The target is a glycosyltransferase related enzyme from Oenococcus.

Target sequence: MKLTSTVIMAAFNGSKYIYDQLDSIANQKLKPTKVIIRDDCSTDDTETIVKNFIFEHDLQNSWDFQVNPERKGWRDNFMDMVDQTDTDIVFFADQDDIWNKNKISESMKCFSENDDMEVLVSDYNFLPADQKILPKDTIDEVGNGDVGQVIPDLHNLIIRRDGCSMAFKKSIIGPLEEVYAGIRSDSNGLDQAHDQATWLAGLMRESLYHVNQPLMVHRAHLDSTWQTVRKNNRSLFVGLPEEGPNYIVFLKSIQNFLLHSYSYSRFSKQAQQKLEKVIAEEIDLLANPV

Starting binder sequence: GVEQIRKDLEKIRKRFEAFMKAVNNGDMIAYVARKTYMGLAIKARKVLRDIQKIPEEEFKEEKKELLKQIKKLLKDMDEFKKENQ

The two are predicted to dock like this:
């Protein structure tokens, strides 16, 4: 394999699950070239677990663990690690998932087979409700095979496969940093998250792809069935990123970003023009409900 | 044209009904349900925009019927959301 890879992991109070995630990364069929782990001032055993794992498995030469001098929050923690990478491909890793043994090898194969690909997302299974993947129609893509190109439309504007499944070429880093800095919402985490920024950068460059294969197991935040949530009297639709004033703020932030950036040519002109149109139409519809 | 919009509306209605059934049967985790609902809502609003663009001079009765149908779909979706909020 000619392509090199870095896995970057933000850690914070991850003692319950982080060992399993480290183990799944260490046991990849194709090993990462480098692993960067930044602990965001954990107060549990996270630091000890990571240091012991690296020592016990002789990973000191390629796994770089550090504790942040002050708490940054997970979004900025990931973005700082992006700046420290020097490999061809970067993988985002959450501290509490489990990677399939072929996640890196299959992802690197996808990049090697398509030079246009800058951002790749996969499907994933879930714990504890294993075997339920996101339905195919939750992402709009074109392609006949195992890999589809994610198309720049309103449906795909908000990330459809989370950053836990995401890998990207170093060529997207400049664009994603511009998106991260330039798209803002004071009340919506998805519009300023590292993975949302990477998703949008790939979307606007027409270089975002989806491999139709589960490559990892994701521990979902609400990890019970819908019936269990109802039984516990919890609402599933509170705080949705695509509702209310936060969604309009997010759309306006993208609209403003596109007005300032499209003359620079970092992004596809065709994708920008299409998104400008559909975003304006959505804002108008939401402001003037029928 | 109008026939494509009619097909799109029928497709979304069918998908929403399957979604409700899966949720009510406990066949869908919260994470998946949230992503699926939001995608359907965006697509339903797209169909509404497409209906609003229908030339009224040529297709007045078709436009009126489709507006009634999409408004009912959006209302049904909103009611399902509220029942689970």
């Amino acid at each position: 394999m000619k392509l090199t890879s870095t896995v970057i992991m933000a850690a914070f109070n991850g003692s319950k699950y982080i060992y399993d995630q480290l183990d799944s990364i260490a046991n990849q069929k194709l090993k990462p070239t480098k692993v960067i782990i930044r602990d965001d001032c954990s107060t549990d055993d996270t630091e000890t677990i990571v240091k012991n794992f690296i020592f016990e498995h002789d990973l000191q030469n390629s796994w770089d663990f550090q504790v942040n001098p002050e708490r940054k929050g997970w979004r900025d923690n990931f973005m700082d690690m992006v700046d420290q990478t020097d490999t061809d491909i970067v993988f985002f890793a959450d501290q509490d998932d489990i990677w399939n043994k072929n996640k890196i090898s299959e992802s690197m194969k996808c990049f090697s087979e398509n030079d246009d690909m800058e951002v790749l997302v996969s499907d994933y299974n879930f714990l504890p409700a294993d075997q339920k993947i996101l339905p195919k129609d939750t992402i709009d893509e074109v392609g006949n095979g195992d890999v589809g190109q994610v198309i720049p439309d309103l449906h795909n504007l908000i990330i459809r496969r989370d950053g836990c499944s995401m890998a990207f070429k170093k060529s997207i880093i400049g664009p994603l940093e511009e998106v991260y800095a330039g798209i803002r919402s004071d009340s919506n985490g998805l519009d300023q998250a590292h993975d949302q920024a990477t998703w949008l950068a790939g979307l606007m460059r027409e270089s975002l792809y989806h491999v139709n294969q589960p490559l990892m197991v994701h521990r979902a935040h609400l990890d019970s069935t819908w019936q269990t949530v109802r039984k516990n009297n919890r609402s599933l639709f509170v705080g949705l990123p695509e509702e209310g004033p936060n969604y309009i703020v997010f759309l306006k932030s993208i609209q403003n970003f596109l007005l300032h950036s499209y003359s620079y040519s970092r992004f596809s002109k065709q994708a920008q023009q299409k998104l400008e149109k559909v975003i304006a139409e959505e804002i108008d519809l939401l402001a003037n409900p029928v | 044209g109008v026939e494509q919009i009619r097909k799109d509306l029928e497709k979304i209605r069918k998908r929403f009904e399957a979604f409700m059934k899966a949720v009510n049967n406990g066949d869908m985790i919260a994470y998946v349900a949230r992503k699926t609902y939001m995608g359907l809502a965006i697509k339903a609003r797209k169909v509404l925009r497409d209906i609003q663009k229908i030339p009224e001079e040529e297709f007045k009765e078709e436009k009126k019927e489709l507006l009634k149908q999409i408004k009912k779909l959006l209302k049904d979706m909103d009611e399902f959301k509220k029942e689970n909020q």

Every structure and binding effect here is a computer prediction, and none is measured.

We begin with A30K, Y37H and R45Y. If you make these changes in the binder, predicted binding drops sharply, and the model cannot place it reliably. In the starting design, the binder's Y37 rests on target F237, while its R45 forms a salt bridge with target E282 and lies against L285 and L286. Tyrosine cannot supply that charge, but any of the three changes could be responsible. The starting design remains our baseline.

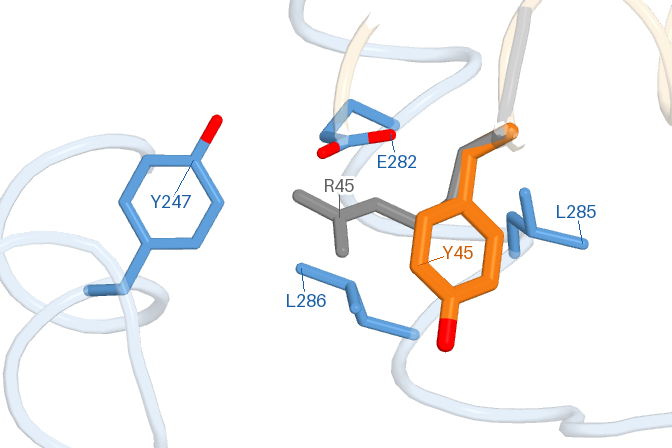
R45Y laid onto the earlier pose near target Y247, E282, L285 and L286, with the old side chain gray, the new one orange and the target's residues blue. Only one of the repeated predictions is pictured each time, with dashes for its possible hydrogen bonds; a bond that most other predictions lack is treated as absent in the text.

For K46R, predicted affinity comes out about level. The lysine, on the binder's second helix, has no lasting contact, and arginine reaches target L154. That touch apparently adds little, so we keep the baseline.

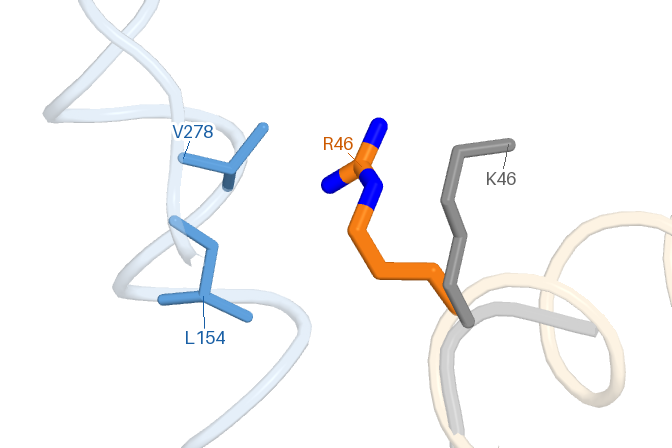
K46R with target L154 and V278.

Next we evaluate G26T, I42W and N84W, which hurt predicted binding badly. Binder position 26 only grazes the target either way, and W42 meets the same target residues as isoleucine, L154 and H155. On the third helix, W84 spreads over target W226, R230 and F237 but gives up asparagine's hydrogen bonds to W226 and R230. The binder's K43 also leaves target H155, so perhaps the bulky rings unsettle the fit.

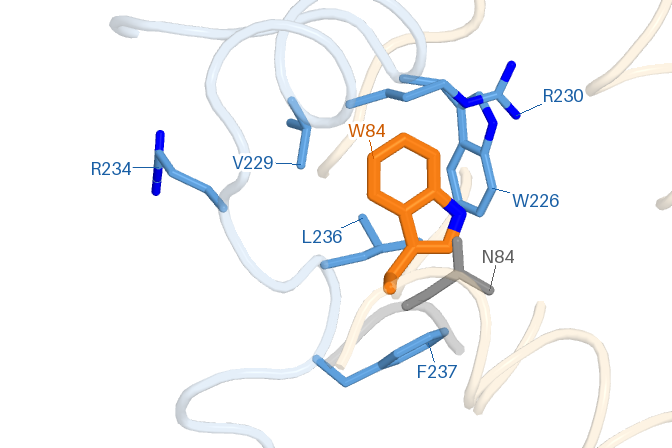
N84W with target W226, R230 and F237.

Make R15E, A30V and Q85A, and predicted binding falls a long way. On the binder's first helix, R15 pairs with target D137, and glutamate loses that salt bridge by putting acid near acid. The binder's V30 gains packing on target R230 and L236, while its position 85 stays peripheral. The charge reversal is a plausible culprit, though it isn't tested alone.

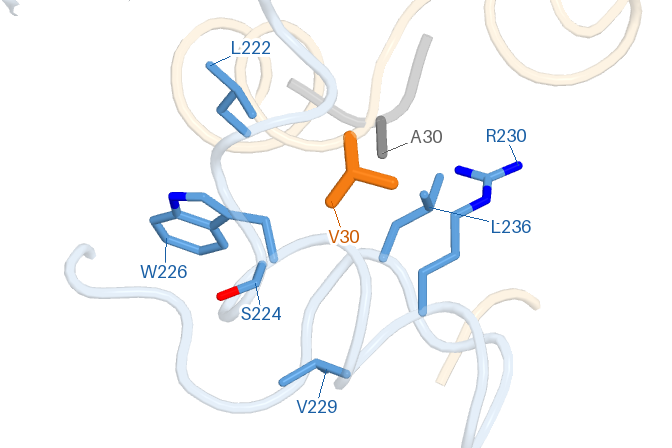
A30V with target W226, R230 and L236.

With D27K, M38F and K46R, predicted affinity rises. The binder's loop residue 27 hardly meets the target before or after. On its second helix, F38 keeps methionine's contacts with target L240 and E242 and adds F237, an aromatic partner for its ring. The binder's R46 now lies on target L154 and V278 and forms a salt bridge with E281. Since K46R alone made little difference, the gain probably needs at least one of its companions. All three go into the new baseline.

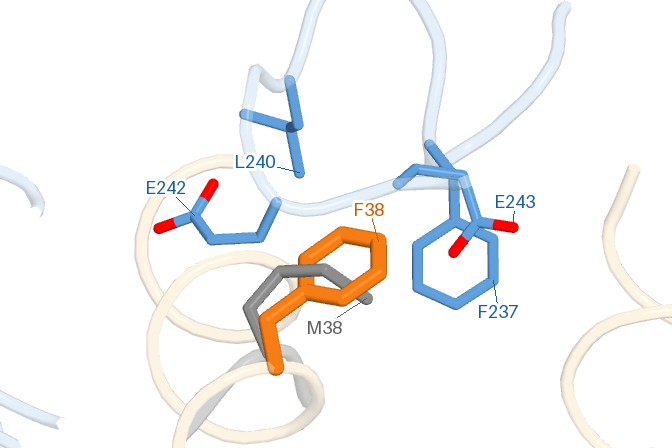
M38F with target F237, L240, E242 and E243.

Now we assess Y31K, R34K and R46K, which weaken predicted binding. The binder's Y31 hydrogen-bonds to target Y124 and D162 and nestles against F126 and L134. Lysine retains only a salt bridge to D162, likely a poor substitute for that ring. The binder's K34 still rests on target L236 and L240, but its K46 loses arginine's contacts, including the bridge to target E281.

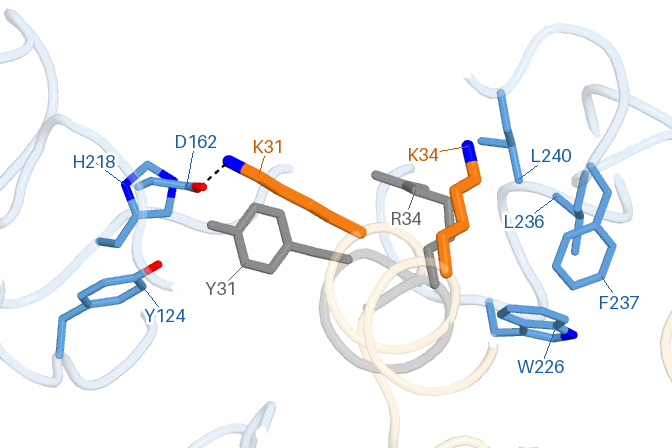
Y31K and R34K with target Y124, D162, L236 and L240.

If you introduce K27L, R46L and K53G, binding is predicted to go down. Binder position 27 stays at the margin. Its L46 still touches target L154 but loses V278 and the pairing with E281. Glycine at binder position 53 removes a nearby like charge from target K277, but also gives up a salt bridge to E281. Leaving that glutamate without these partners may be the cost, and glycine can also loosen a helix.

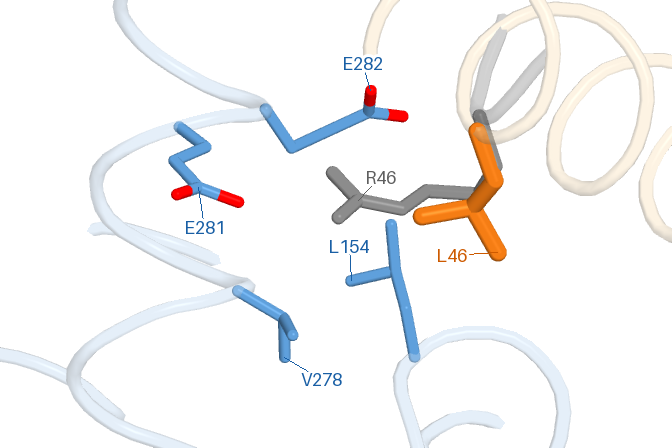
R46L with target L154, V278, E281 and E282.

For Y31L, R45L and R46A, the affinity prediction points steeply down, with no dependable bound structure. Together they remove the binder's tyrosine hydrogen bonds to target Y124 and D162 and its arginine salt bridges to target E282 and E281. These nonpolar replacements can restore neither kind of interaction, though we cannot say which loss matters most.

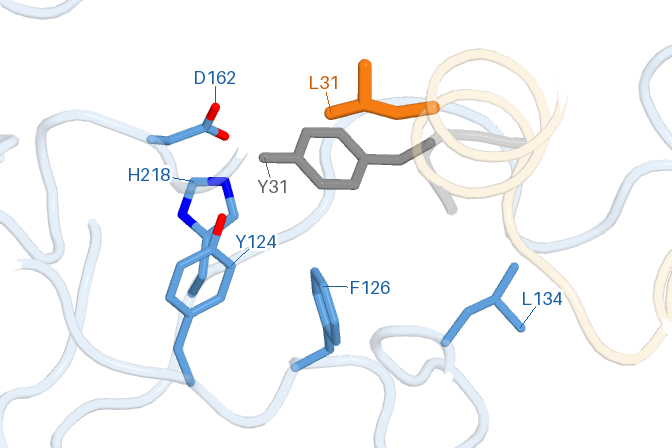
Y31L with target Y124, F126, L134, D162 and H218.

We then evaluate R49I, which helps predicted binding. On the binder's second helix, arginine hydrogen-bonds to the backbone of target E281, pairs with D284 and touches L285. Isoleucine trades those polar links for packing against E281 and L285, and the binder's R45 regains its own contact with target L285. This single change suggests that a compact hydrophobic side chain suits the spot better than a long charged one. It joins the baseline.

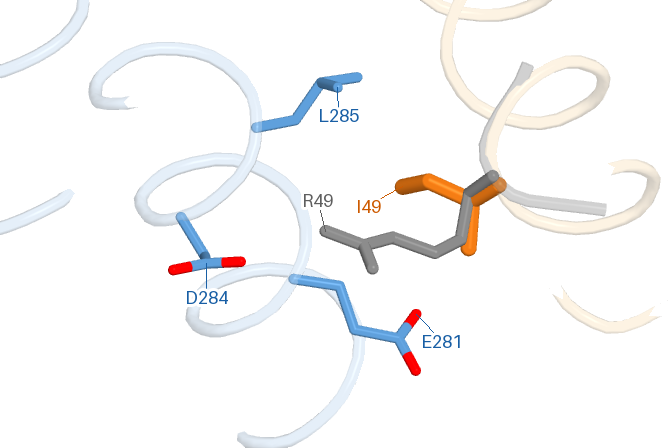
R49I with target E281, D284 and L285.

Put in G39Y, K43Q and K53D, and predicted binding plunges. The binder's G39 only brushes target H155 and R160, whereas tyrosine presses against both and T138. Its Q43 loses lysine's salt bridge to target D140, and its D53 has no stable partner. The binder's Y31 also comes away from target Y124 and L134, so the new ring may be wedging the helix off the surface.

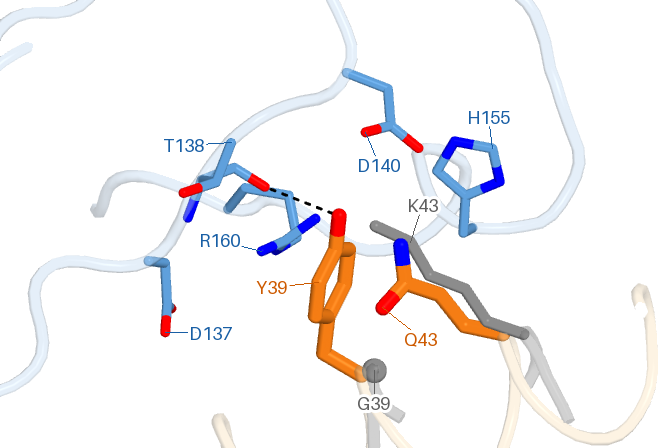
G39Y and K43Q with target T138, D140, H155 and R160.

With I29T, A30S and K35I, predicted affinity is lower. The binder's S30 gains a hydrogen bond to target D223. But its loop residue T29 loses isoleucine's packing on target F126, and its I35 gives up lysine's salt bridge to target D162, hydrogen bond to the I159 backbone and contact with L134. Those losses seem to outweigh the gain.

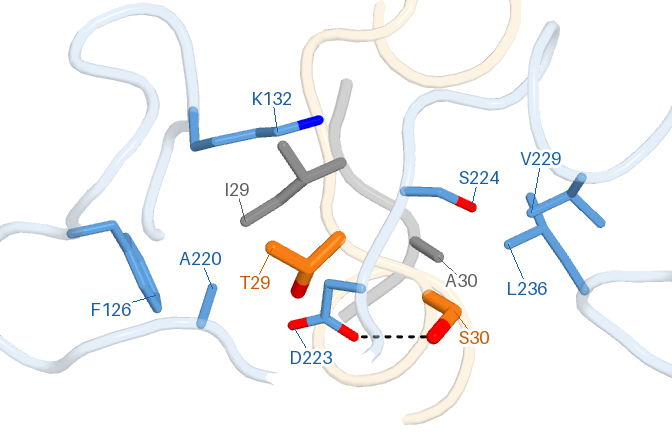
I29T and A30S with target F126, A220, D223 and L236.

Next we examine I29T, G39N and R45Y, which do heavy damage to predicted binding and leave the binder's placement uncertain. In the baseline, the binder's I29 covers target F126, its G39 sits near target H155 and R160, and its R45 pairs with target E282. We have no trustworthy new contacts to read, but each design lacking R45 so far has behaved this way.

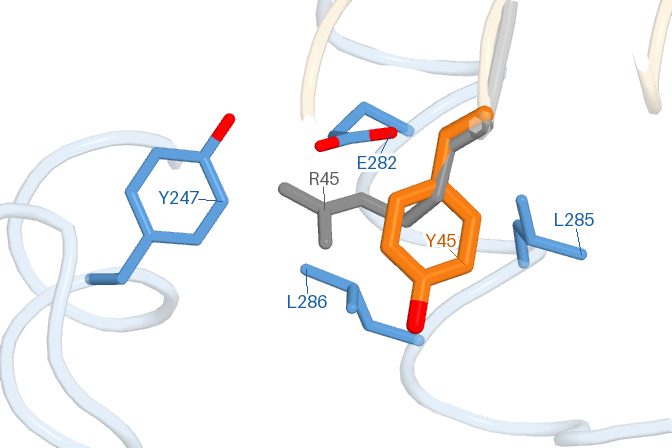
R45Y laid onto the earlier pose near target Y247, E282, L285 and L286.

If you make R45I by itself, predicted binding drops drastically, again without a credible complex. So replacing this one binder residue is enough. Arginine offers a carbon stalk to target L285 and L286 and a charged tip to E282. Isoleucine, like leucine and tyrosine, lacks that tip, which suggests that this position needs charge and reach together.

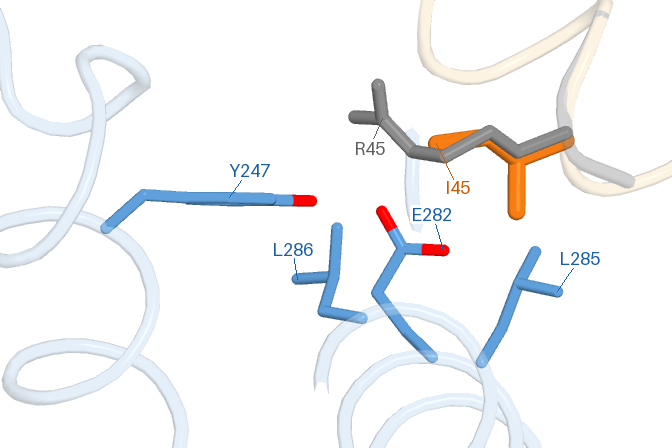
R45I laid onto the earlier pose near target Y247, E282, L285 and L286.

For T36V, L48I and Q85L, predicted affinity goes up. Replacing threonine's hydroxyl with a methyl, the binder's V36 settles onto target P135. Its I48 keeps leucine's contacts with target L285 and V290. At the binder's C-terminus, where glutamine only skims target S235, L85 packs against target L236 and forms a backbone hydrogen bond with it. Added hydrophobic contact is a reasonable explanation, although no single change can claim it. All three enter the baseline.

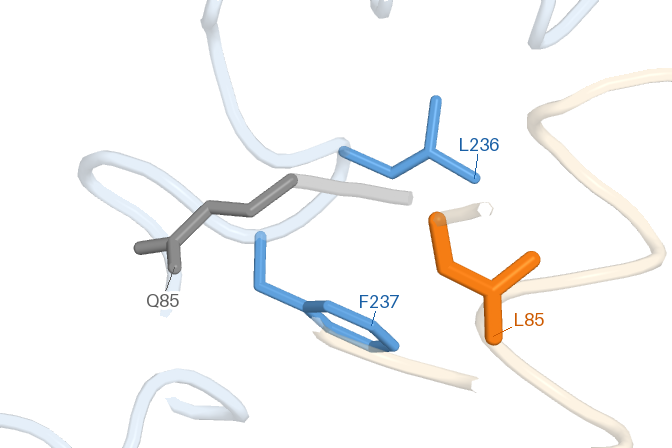
Q85L with target L236 and F237, the old binder laid onto the new pose.

We evaluate V32I, which neither clearly helps nor hurts predicted binding. The binder's valine already lies against target F126, Q131, L134 and P135, and isoleucine keeps all but Q131. The extra carbon appears to buy nothing, so valine stays.

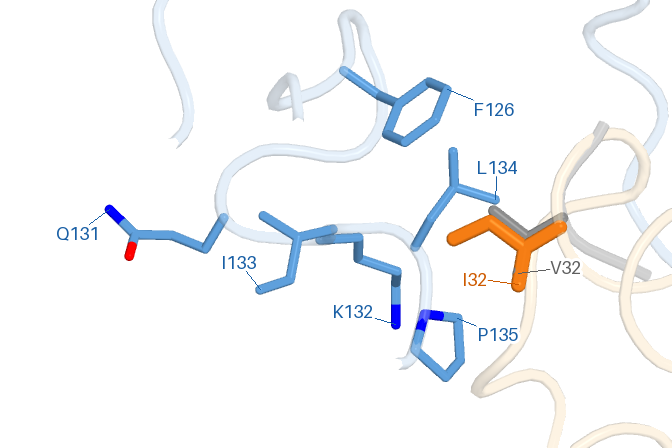
V32I with target F126, Q131, L134 and P135.

The best design overall therefore carries D27K, T36V, M38F, K46R, L48I, R49I and Q85L. It is predicted to bind far better than the starting design, with a confidently modelled interface.

Final binder sequence: GVEQIRKDLEKIRKRFEAFMKAVNNGKMIAYVARKVYFGLAIKARRVIIDIQKIPEEEFKEEKKELLKQIKKLLKDMDEFKKENL

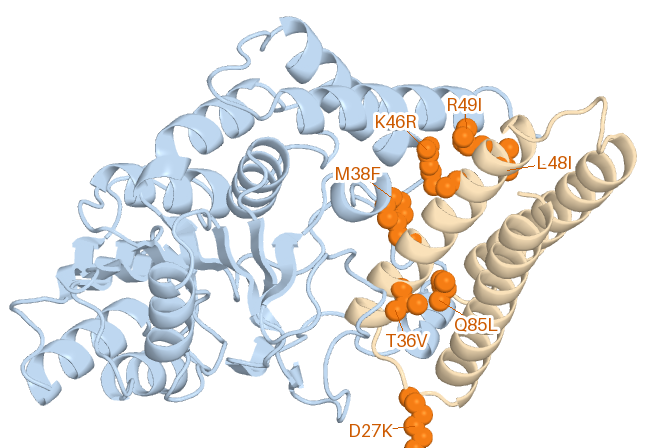
The final complex, with the target pale blue, the binder pale orange and the side chains that differ from the start as orange spheres.

So what does this target want? The predictions favor a binder whose second helix carries most of the interface. The firmest lessons are arginine at binder position 45, facing target E282, and isoleucine rather than arginine at 49, against target L285.

Evidence from grouped changes also favors keeping the binder's Y31 for hydrogen bonding and ring packing at target Y124, F126 and D162. It supports positive side chains at binder positions 15, 35, 43 and 46, opposite target D137, D162, D140 and E281 respectively. Hydrophobic residues suit binder positions 29 and 32 on target F126, 36 on P135, 38 near I158 and Y247, 48 on L285 and V290, and 85 on L236.

Above all, the predictions argue against replacing the binder's R45 with an uncharged residue. More tentatively, they discourage breaking its other salt bridges to the acids just named, or adding bulky rings at binder positions 39, 42 and 84.